Side-chain recognition between a minibinder and an EthD domain

The target is an EthD domain-containing protein from leotiomyceta: MSSSLYKICFIRRRPDLTEEQFYDYWRNVHAPKIAYWSKKHGIIGYTQIHTSSALRQPLTATPLPLAVMDFDGAVIWEIPSLEHFFNAFNDPYYLNVIAPDEDNFLDKSKEVATVTLGHFHNIVAGGEPLIDYSEAAEPSETK

The starting design is a helical minibinder of 79 residues: MTEEELVDLMMLIRIEVKKYVHYLMRQGEENKERAQEIIKEAKKILEFLMKMIDKDSENYERAKEVYDNLLELEREVNQ

Predicted complex (target, then binder):
């Protein structure tokens, strides 16, 4: 029984852009270039998380031992398999359109890539539990 | 590790190598030697993983495609 794969990438803003310029470009200029290429290659999801300083600063100011991740955003990909990604990134459109456009807003000068890959398991979706915990907790039932 | 997991690992490695190599080359020709080093190390890793796959397996053909794709990248950089 296979589940969808999630690849999560953490990204940094170019230092010559303001946060407003970075998030506007990413959502309104870059993302439209992703949308139909994603559909063509069977990518299930492409989600941007904008982790602005306005959201991070209150967390870092909390007097708790929190480790707050210092990135300007995250990209969450949901895909049926790595083969789908392999094919998508071999499409000349990626090399000619998507990859060069990343240079317009992403800072890749500082990292070792910050990525993870994992199997996706939805436990609650749309406010609804998807797993029946009563059956999982009851090894057997007899009348 | 299953043969399918080996092919998946090869695919992930090749995807990330290609992305970073193209980024380096877009930043300037001074990065060519660094890009060539990354490809050289990736070839060693893919060759090692591929040896764990039965040559008569369907998964071997998939693995070979990934490896050949890395060789195409190498030729592009070495031009």
């Amino acid at each position: 029984m296979s589940s969808s794969l999630y690849k999560i990438c953490f990204i940094r803003r170019r230092p010559d852009l303001t946060e407003e310029q970075f998030y506007d470009y990413w959502r309104n200029v870059h993302a439209p270039k992703i949308a139909y290429w994603s559909k063509k290659h069977g990518i299930i999801g492409y989600t941007q998380i904008h982790t602005s300083s306005a959201l991070r600063q209150p967390l870092t100011a909390t007097p708790l031992p929190l480790a707050v991740m210092d990135f300007d955003g995250a990209v969450i990909w949901e895909i049926p398999s790595l083969e789908h990604f392999f094919n998508a990134f071999n499409d000349p459109y990626y090399l000619n359109v998507i990859a060069p456009d990343e240079d317009n807003f992403l800072d890749k000068s500082k990292e070792v890539a910050t990525v993870t890959l994992g199997h996706f398991h939805n436990i609650v979706a749309g406010g609804e539990p998807l797993i029946d915990y009563s059956e999982a907790a009851e090894p057997s039932e007899t009348k | 590790m299953t043969e399918e997991e080996l092919v998946d690992l090869m695919m992930l490695i090749r995807i990330e190598v290609k992305k970073y190599v193209h980024y380096l080359m877009r930043q300037g020709e001074e990065n060519k030697e660094r890009a060539q080093e990354i490809i050289k190390e990736a070839k060693k890793i893919l060759e090692f993983l591929m040896k764990m796959i039965d040559k008569d397996s369907e998964n071997y053909e998939r693995a070979k495609e990934v490896y050949d794709n890395l060789l195409e990248l190498e030729r592009e950089v070495n031009q």

The site is largely helical. The target's L82, F85, F86, F89, Y94 and L95 form a hydrophobic surface, accompanied by polar N90 and charged K7, E83, D103 and K108. The binder lays its first helix along this surface, while its third helix meets E83 and F86. Below, K7 and all residues numbered above 79 are the target's, and the rest are the binder's. All structures and binding outcomes here are computed, and none has been measured. Each step makes a few swaps in the parent sequence, meaning the best design so far, and is compared with it.

The first step makes E16Q and K19E in the binder's first helix. E16 forms a salt bridge with target K7, while K19 rests on Y94 with its positive charge near that same lysine. Predicted affinity is lower. The variant cannot be placed reliably on the target, so there are no contacts to explain why.

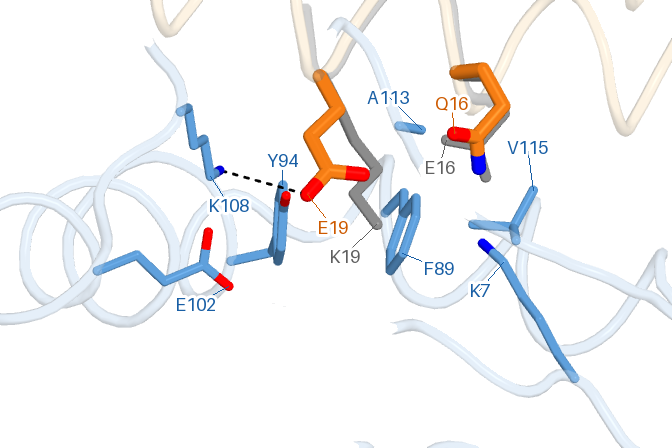
K19E and E16Q, with old side chains in gray, new ones in orange, and target residues including K7, F89 and Y94 in blue. Throughout, dashed lines are the polar contacts of just the one model drawn; some don't hold up in repeat predictions, and the text doesn't count them.

Next, K19F joins N59K and N69Q in the third helix, where N59 has no lasting contact and N69 lies against target F86. These swaps are predicted to weaken binding. The modelled complex is again uncertain, leaving the cause open.

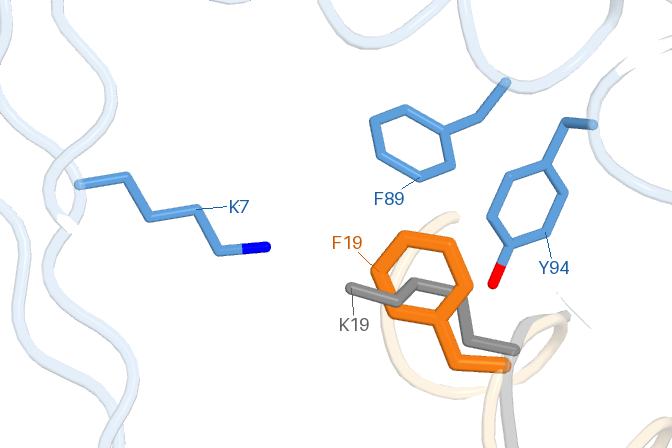
K19F beside target K7, F89 and Y94.

I15F and K19N alter successive turns of the first helix. I15 sits among target F85, F86 and F89, and K19 against Y94. The pair is predicted to diminish binding, and no dependable arrangement emerges. A ring might crowd the three phenylalanines, but that is conjecture. The starting design remains the parent sequence.

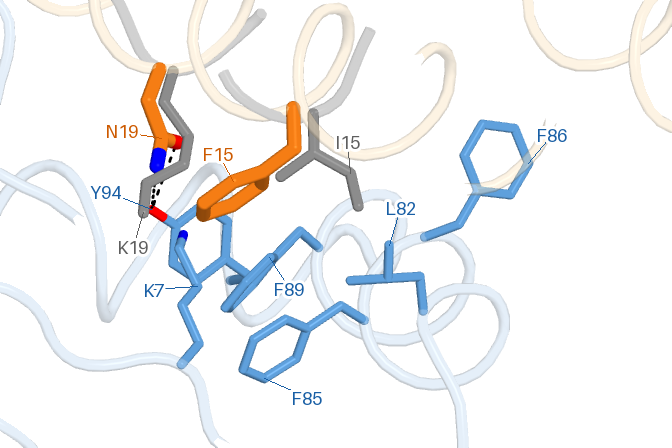
I15F and K19N with target F85, F86, F89 and Y94.

R14Y comes with R34E. In the first helix, R14 leans on target F86 and hydrogen-bonds to N90, whereas R34 in the second has no steady partner on the target. Predicted affinity is much higher, and both swaps are carried forward. Y14 keeps both of the arginine's interactions, K19 gains contact with F89, and K18 loses a hydrogen bond to N90. A rigid ring with a polar tip may suit F86 and N90 better than a flexible charged chain, although a contribution from R34E cannot be excluded.

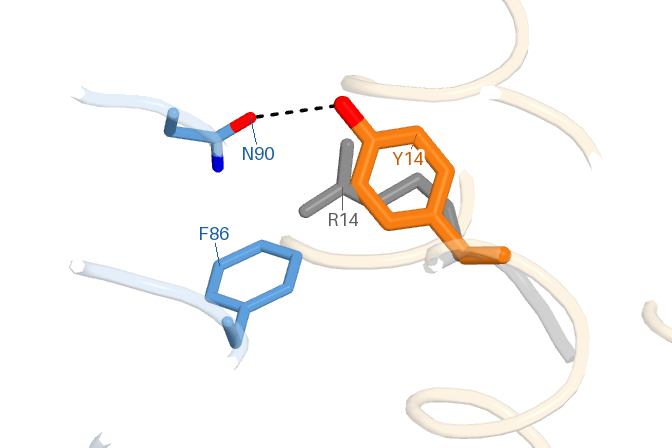
R14Y next to target F86 and N90.

The following step pairs Q27K with V66I. Binder Q27 hydrogen-bonds to target D103, and V66 touches F86 from the third helix. The change is predicted to weaken binding and is set aside. K27 makes no steady contact despite a charge opposite to that of D103, while I66 still meets F86. Either the lost bond or the added bulk could be responsible.

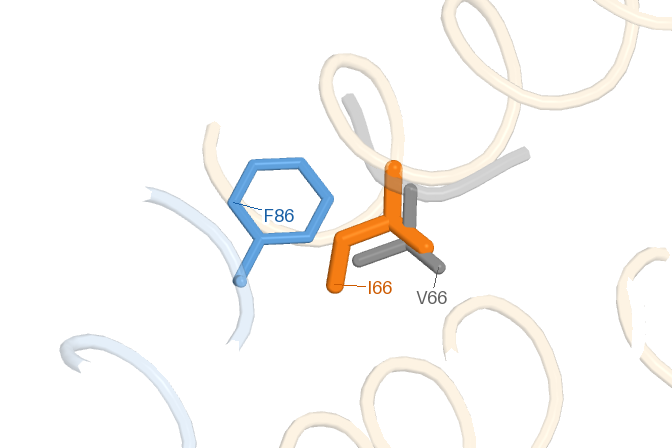
V66I with target F86.

Y20R and Y23W both face a target loop, where Y20 touches V112 and Y23 touches K108. Together they are predicted to strengthen binding, and they enter the parent sequence. R20 hydrogen-bonds to the K108 backbone and forms a salt bridge with E111, and the broader ring of W23 covers both K108 and S109. Elsewhere Y14 and K18 gain contacts with N90, while K19 leaves F89 and Q27 loses its bond to D103. A fuller hold on the loop probably helps, with neither swap isolated.

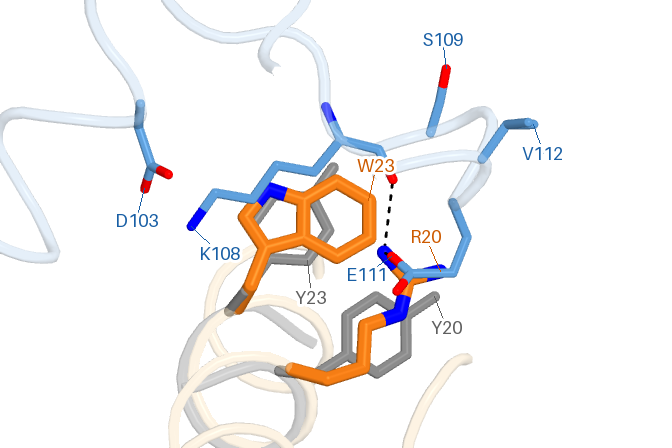
Y20R and Y23W alongside target K108, S109, E111 and V112.

Y14I and E65D shorten two side chains that touch target F86, of which Y14 also lies against N90 and bonds to it. Predicted affinity is lower. I14 retains only F86, D65 falls out of steady contact, and binder K18 and K19 slip off L95 and Y94, with K19 moving to F89. The shorter residues seem to lack reach, and isoleucine has no polar group to offer N90.

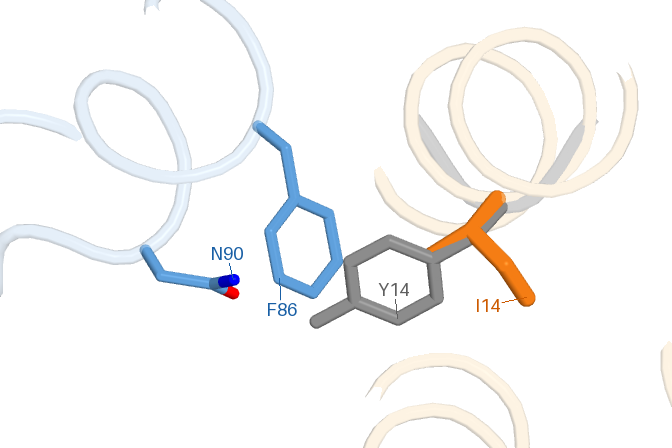
Y14I near target F86 and N90.

K19F is now combined with R62K. K19 lies on target Y94 near K7, and R62 forms a salt bridge from the third helix to E83. The combination is predicted to diminish binding. Locally it looks reasonable, since F19 meets both F89 and Y94 and K62 preserves the bridge. However, N90 loses its packing with Y14 and its bond from K18, which may outweigh the new aromatic contact.

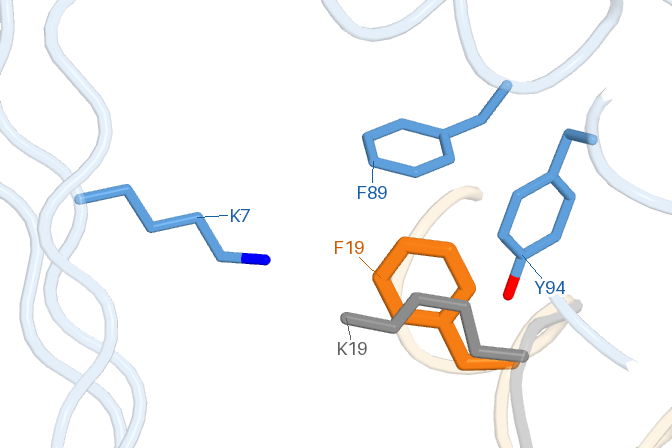
K19F shown with target K7, F89 and Y94.

E65M and N69W make the third helix more hydrophobic. Both old residues touch target F86, and N69 also hydrogen-bonds to N90. Predicted affinity is essentially unchanged, so the parent sequence stays. Both new residues meet F86, and W69 rests against N90 without the bond. Added nonpolar contact may roughly repay the lost polar one.

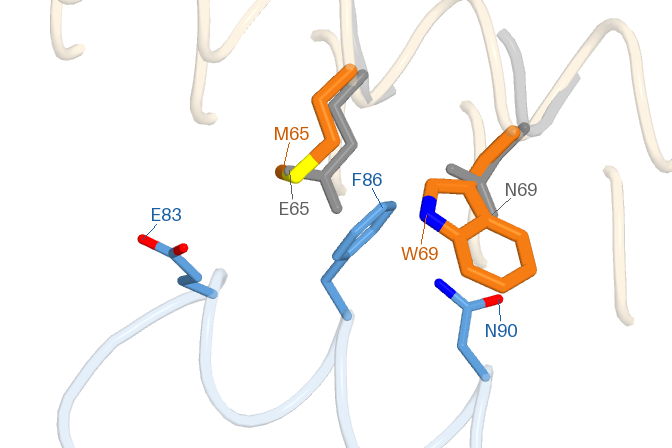
N69W and E65M with target E83, F86 and N90.

In the first helix, D8Y replaces an aspartate that touches target L82, and K18I a lysine that bonds to N90 and touches L95. This pair is predicted to weaken binding. Y8 reaches S81 as well as L82, and I18 keeps L95 but cannot bond to N90. That loss may matter when no other contact replaces it at position 18, though the tyrosine could also be at fault.

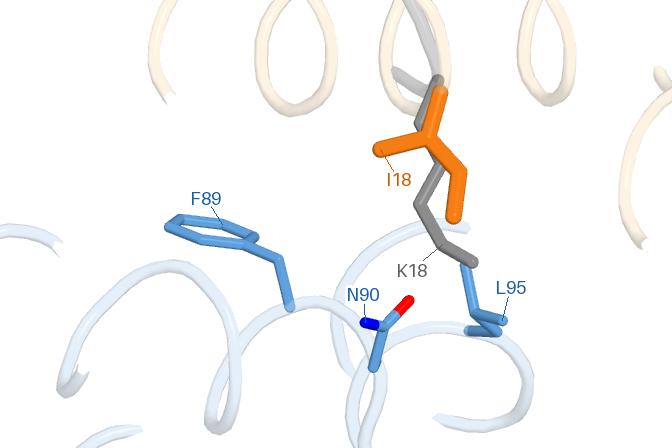
K18I among target F89, N90 and L95.

V66D and N69T change two third-helix neighbours of target F86, the second also bonded to N90. Predicted affinity is far lower. Both new residues still touch F86, but N90 loses its hydrogen bonds from positions 69 and 18 and its packing with Y14. Pressing a carboxylate against a phenyl ring probably adds a cost, because the charge gives up water without finding a partner.

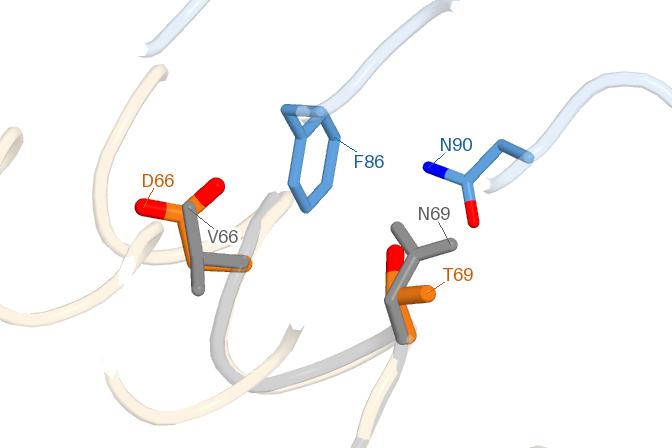
N69T and V66D beside target F86 and N90.

M11V accompanies K19F in the next step. M11 stretches across target L82, E83 and F86, and K19 rests on Y94. The swaps are predicted to diminish binding. V11 no longer reaches E83, and F19 again meets F89 and Y94. Binder L12 gains L117, but I15 leaves F86, K18 loses its bond to N90, and E65 approaches the like-charged E83. These scattered changes suggest that the binder settles less favorably.

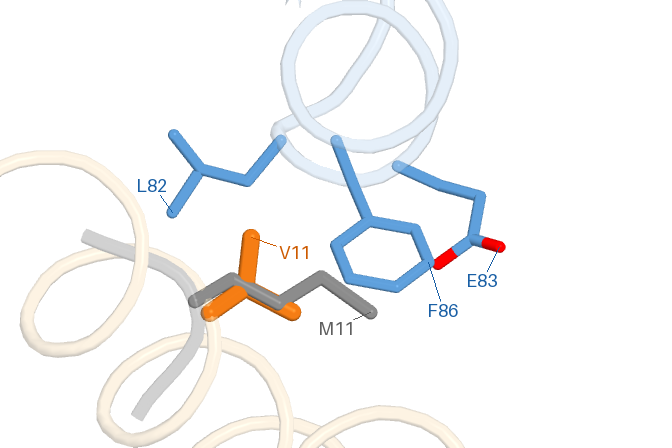
M11V with target L82, E83 and F86.

Y14M and W23F exchange two first-helix aromatics, Y14 on target F86 and N90, and W23 on K108 and S109. They are predicted to weaken binding greatly. M14 keeps only F86 and F23 only K108, while M11 parts from L82 and E65 from F86. Losing coverage in two separate parts of the site may explain the size of the effect.

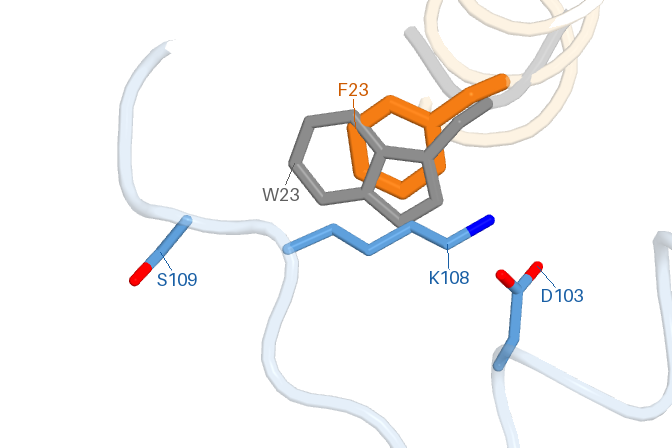
W23F near target D103, K108 and S109.

Y14F removes the hydroxyl from the tyrosine bonded to target N90, and V66K puts a charge where valine touches F86. Predicted affinity is much lower. F14 stays on F86 but loses N90. K66 touches F86 and forms a salt bridge with E83, while binder E65 leaves F86 and sits near E83. The bridge apparently cannot offset the missing hydroxyl, the charge beside the ring, or both.

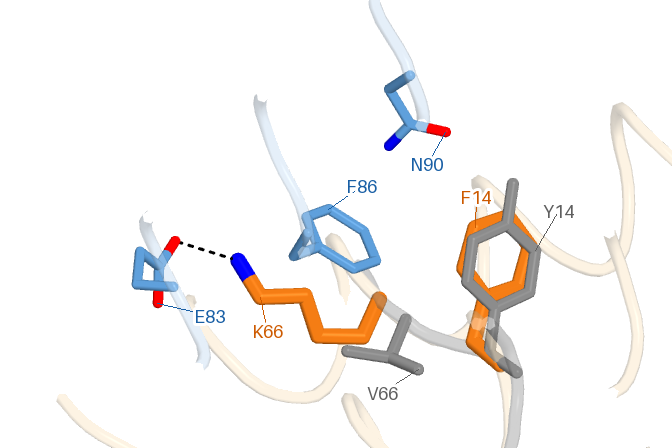
Y14F and V66K with target E83, F86 and N90.

M11K, Y14L and I15M rework the first helix around target F86. All three old residues touch it, with M11 also on L82 and E83, Y14 on N90, and I15 on F85 and F89. The set is predicted to diminish binding sharply. K11 leaves L82 and pairs with E83, which loses its bridge to R62. L14 gives up N90, and M15 gives up F86. One salt bridge seems merely to replace another while the hydrophobic fit deteriorates.

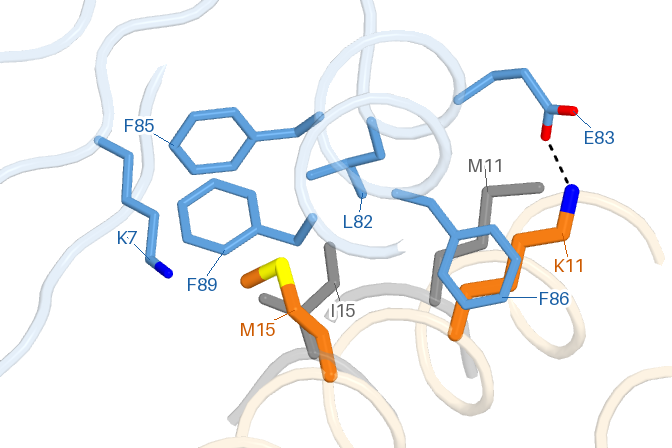
I15M and M11K among target L82, E83, F85, F86 and F89.

E16G and R62K alter two salt-bridging residues, E16 paired with target K7 and R62 with E83. Predicted binding is about the same, and the parent sequence is retained. K62 keeps its bridge, G16 has no steady contact, and K19 picks up F89. The bridge to K7 therefore appears dispensable here, as salt bridges competing with water often are.

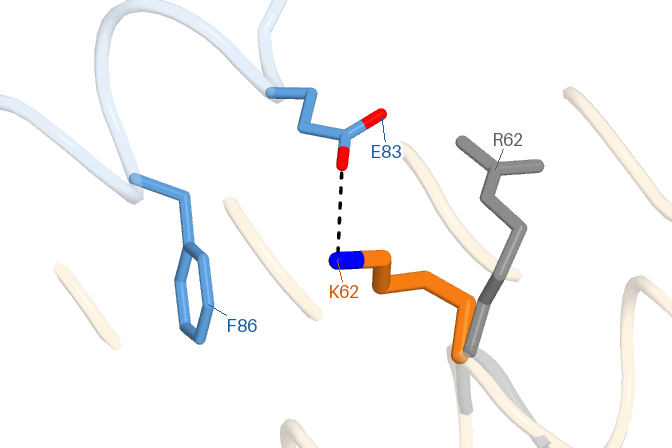
R62K beside target E83 and F86.

M10A, K18M and K19Q all fall in the first helix. M10 has no stable target contact, K18 bonds to N90 and touches L95, and K19 lies on Y94 near K7. The trio is predicted to boost binding and is carried forward. A10 stays out of contact, M18 settles against F89 and Y94, and Q19 both touches Y94 and hydrogen-bonds to it. Flexible methionine plausibly suits the aromatic rings, and neutral glutamine avoids repulsion from K7, but the individual contributions are unresolved.

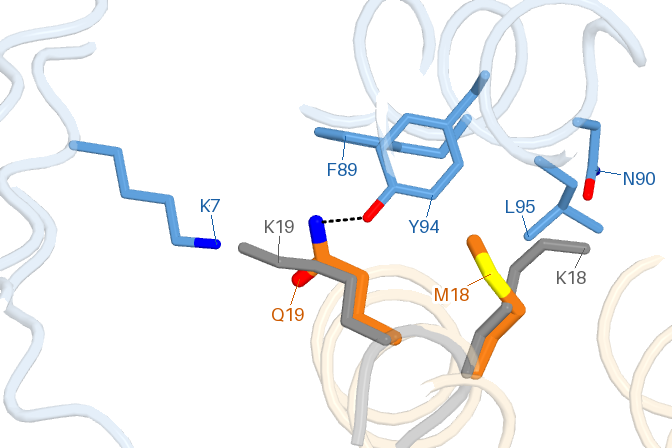
K18M and K19Q with target K7, F89, N90, Y94 and L95.

Q27Y and E65L replace two marginal residues, as Q27 now only grazes target D103 and E65 only grazes F86. Predicted affinity is far lower. Y27 remains at the fringe of D103, and L65 makes fuller contact with F86. These contacts do not account for so large a loss.

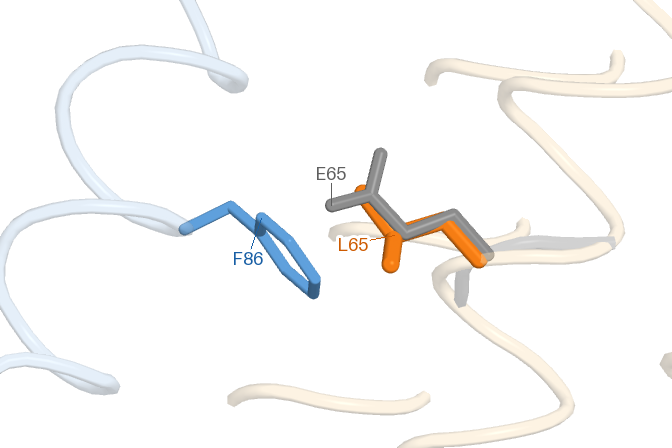
E65L next to target F86.

The best design overall carries M10A, R14Y, K18M, K19Q, Y20R, Y23W and R34E. Its interface is modelled with confidence, and its predicted affinity is much higher than that of the starting design.

Its sequence is: MTEEELVDLAMLIYIEVMQRVHWLMRQGEENKEEAQEIIKEAKKILEFLMKMIDKDSENYERAKEVYDNLLELEREVNQ

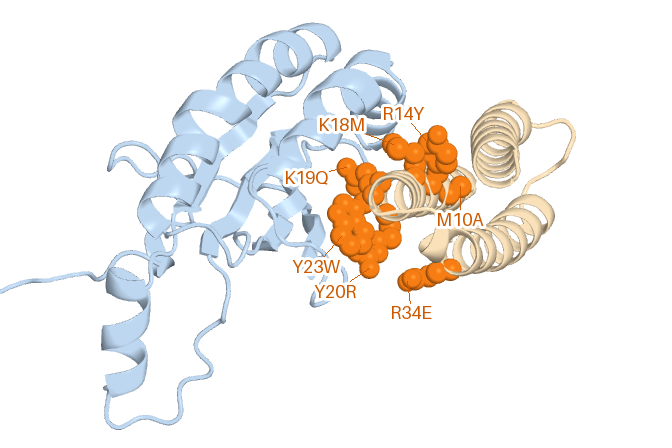
The final complex, with the target in pale blue, the binder in pale orange, and side chains that differ from the start as orange spheres.

For this target, the predictions favor a binder that surrounds F86 with nonpolar surface while offering hydrogen bonds to N90. Tyrosine at binder position 14 does both, and every variant replacing it has lower predicted affinity, though always with other swaps present. Methionine at 11, isoleucine at 15 and valine at 66 complete the packing. Position 69 accepts asparagine or, alongside M65, tryptophan, and a positive residue at 62 pairs with target E83.

Farther along the first helix, the predictions favor a flexible hydrophobic residue at 18 and a neutral hydrogen-bonding one at 19, facing target F89 and Y94. Arginine at 20 and tryptophan at 23 together hold the K108 loop. Binder H22 and R26 contact target L95 and the stretch from A99 to D103, but no step tests them. The predictions disfavor combinations that put charge at 11 or 66, phenylalanine at 19, or smaller side chains at 11, 14 and 23, and an added contact or salt bridge does not by itself ensure higher predicted affinity.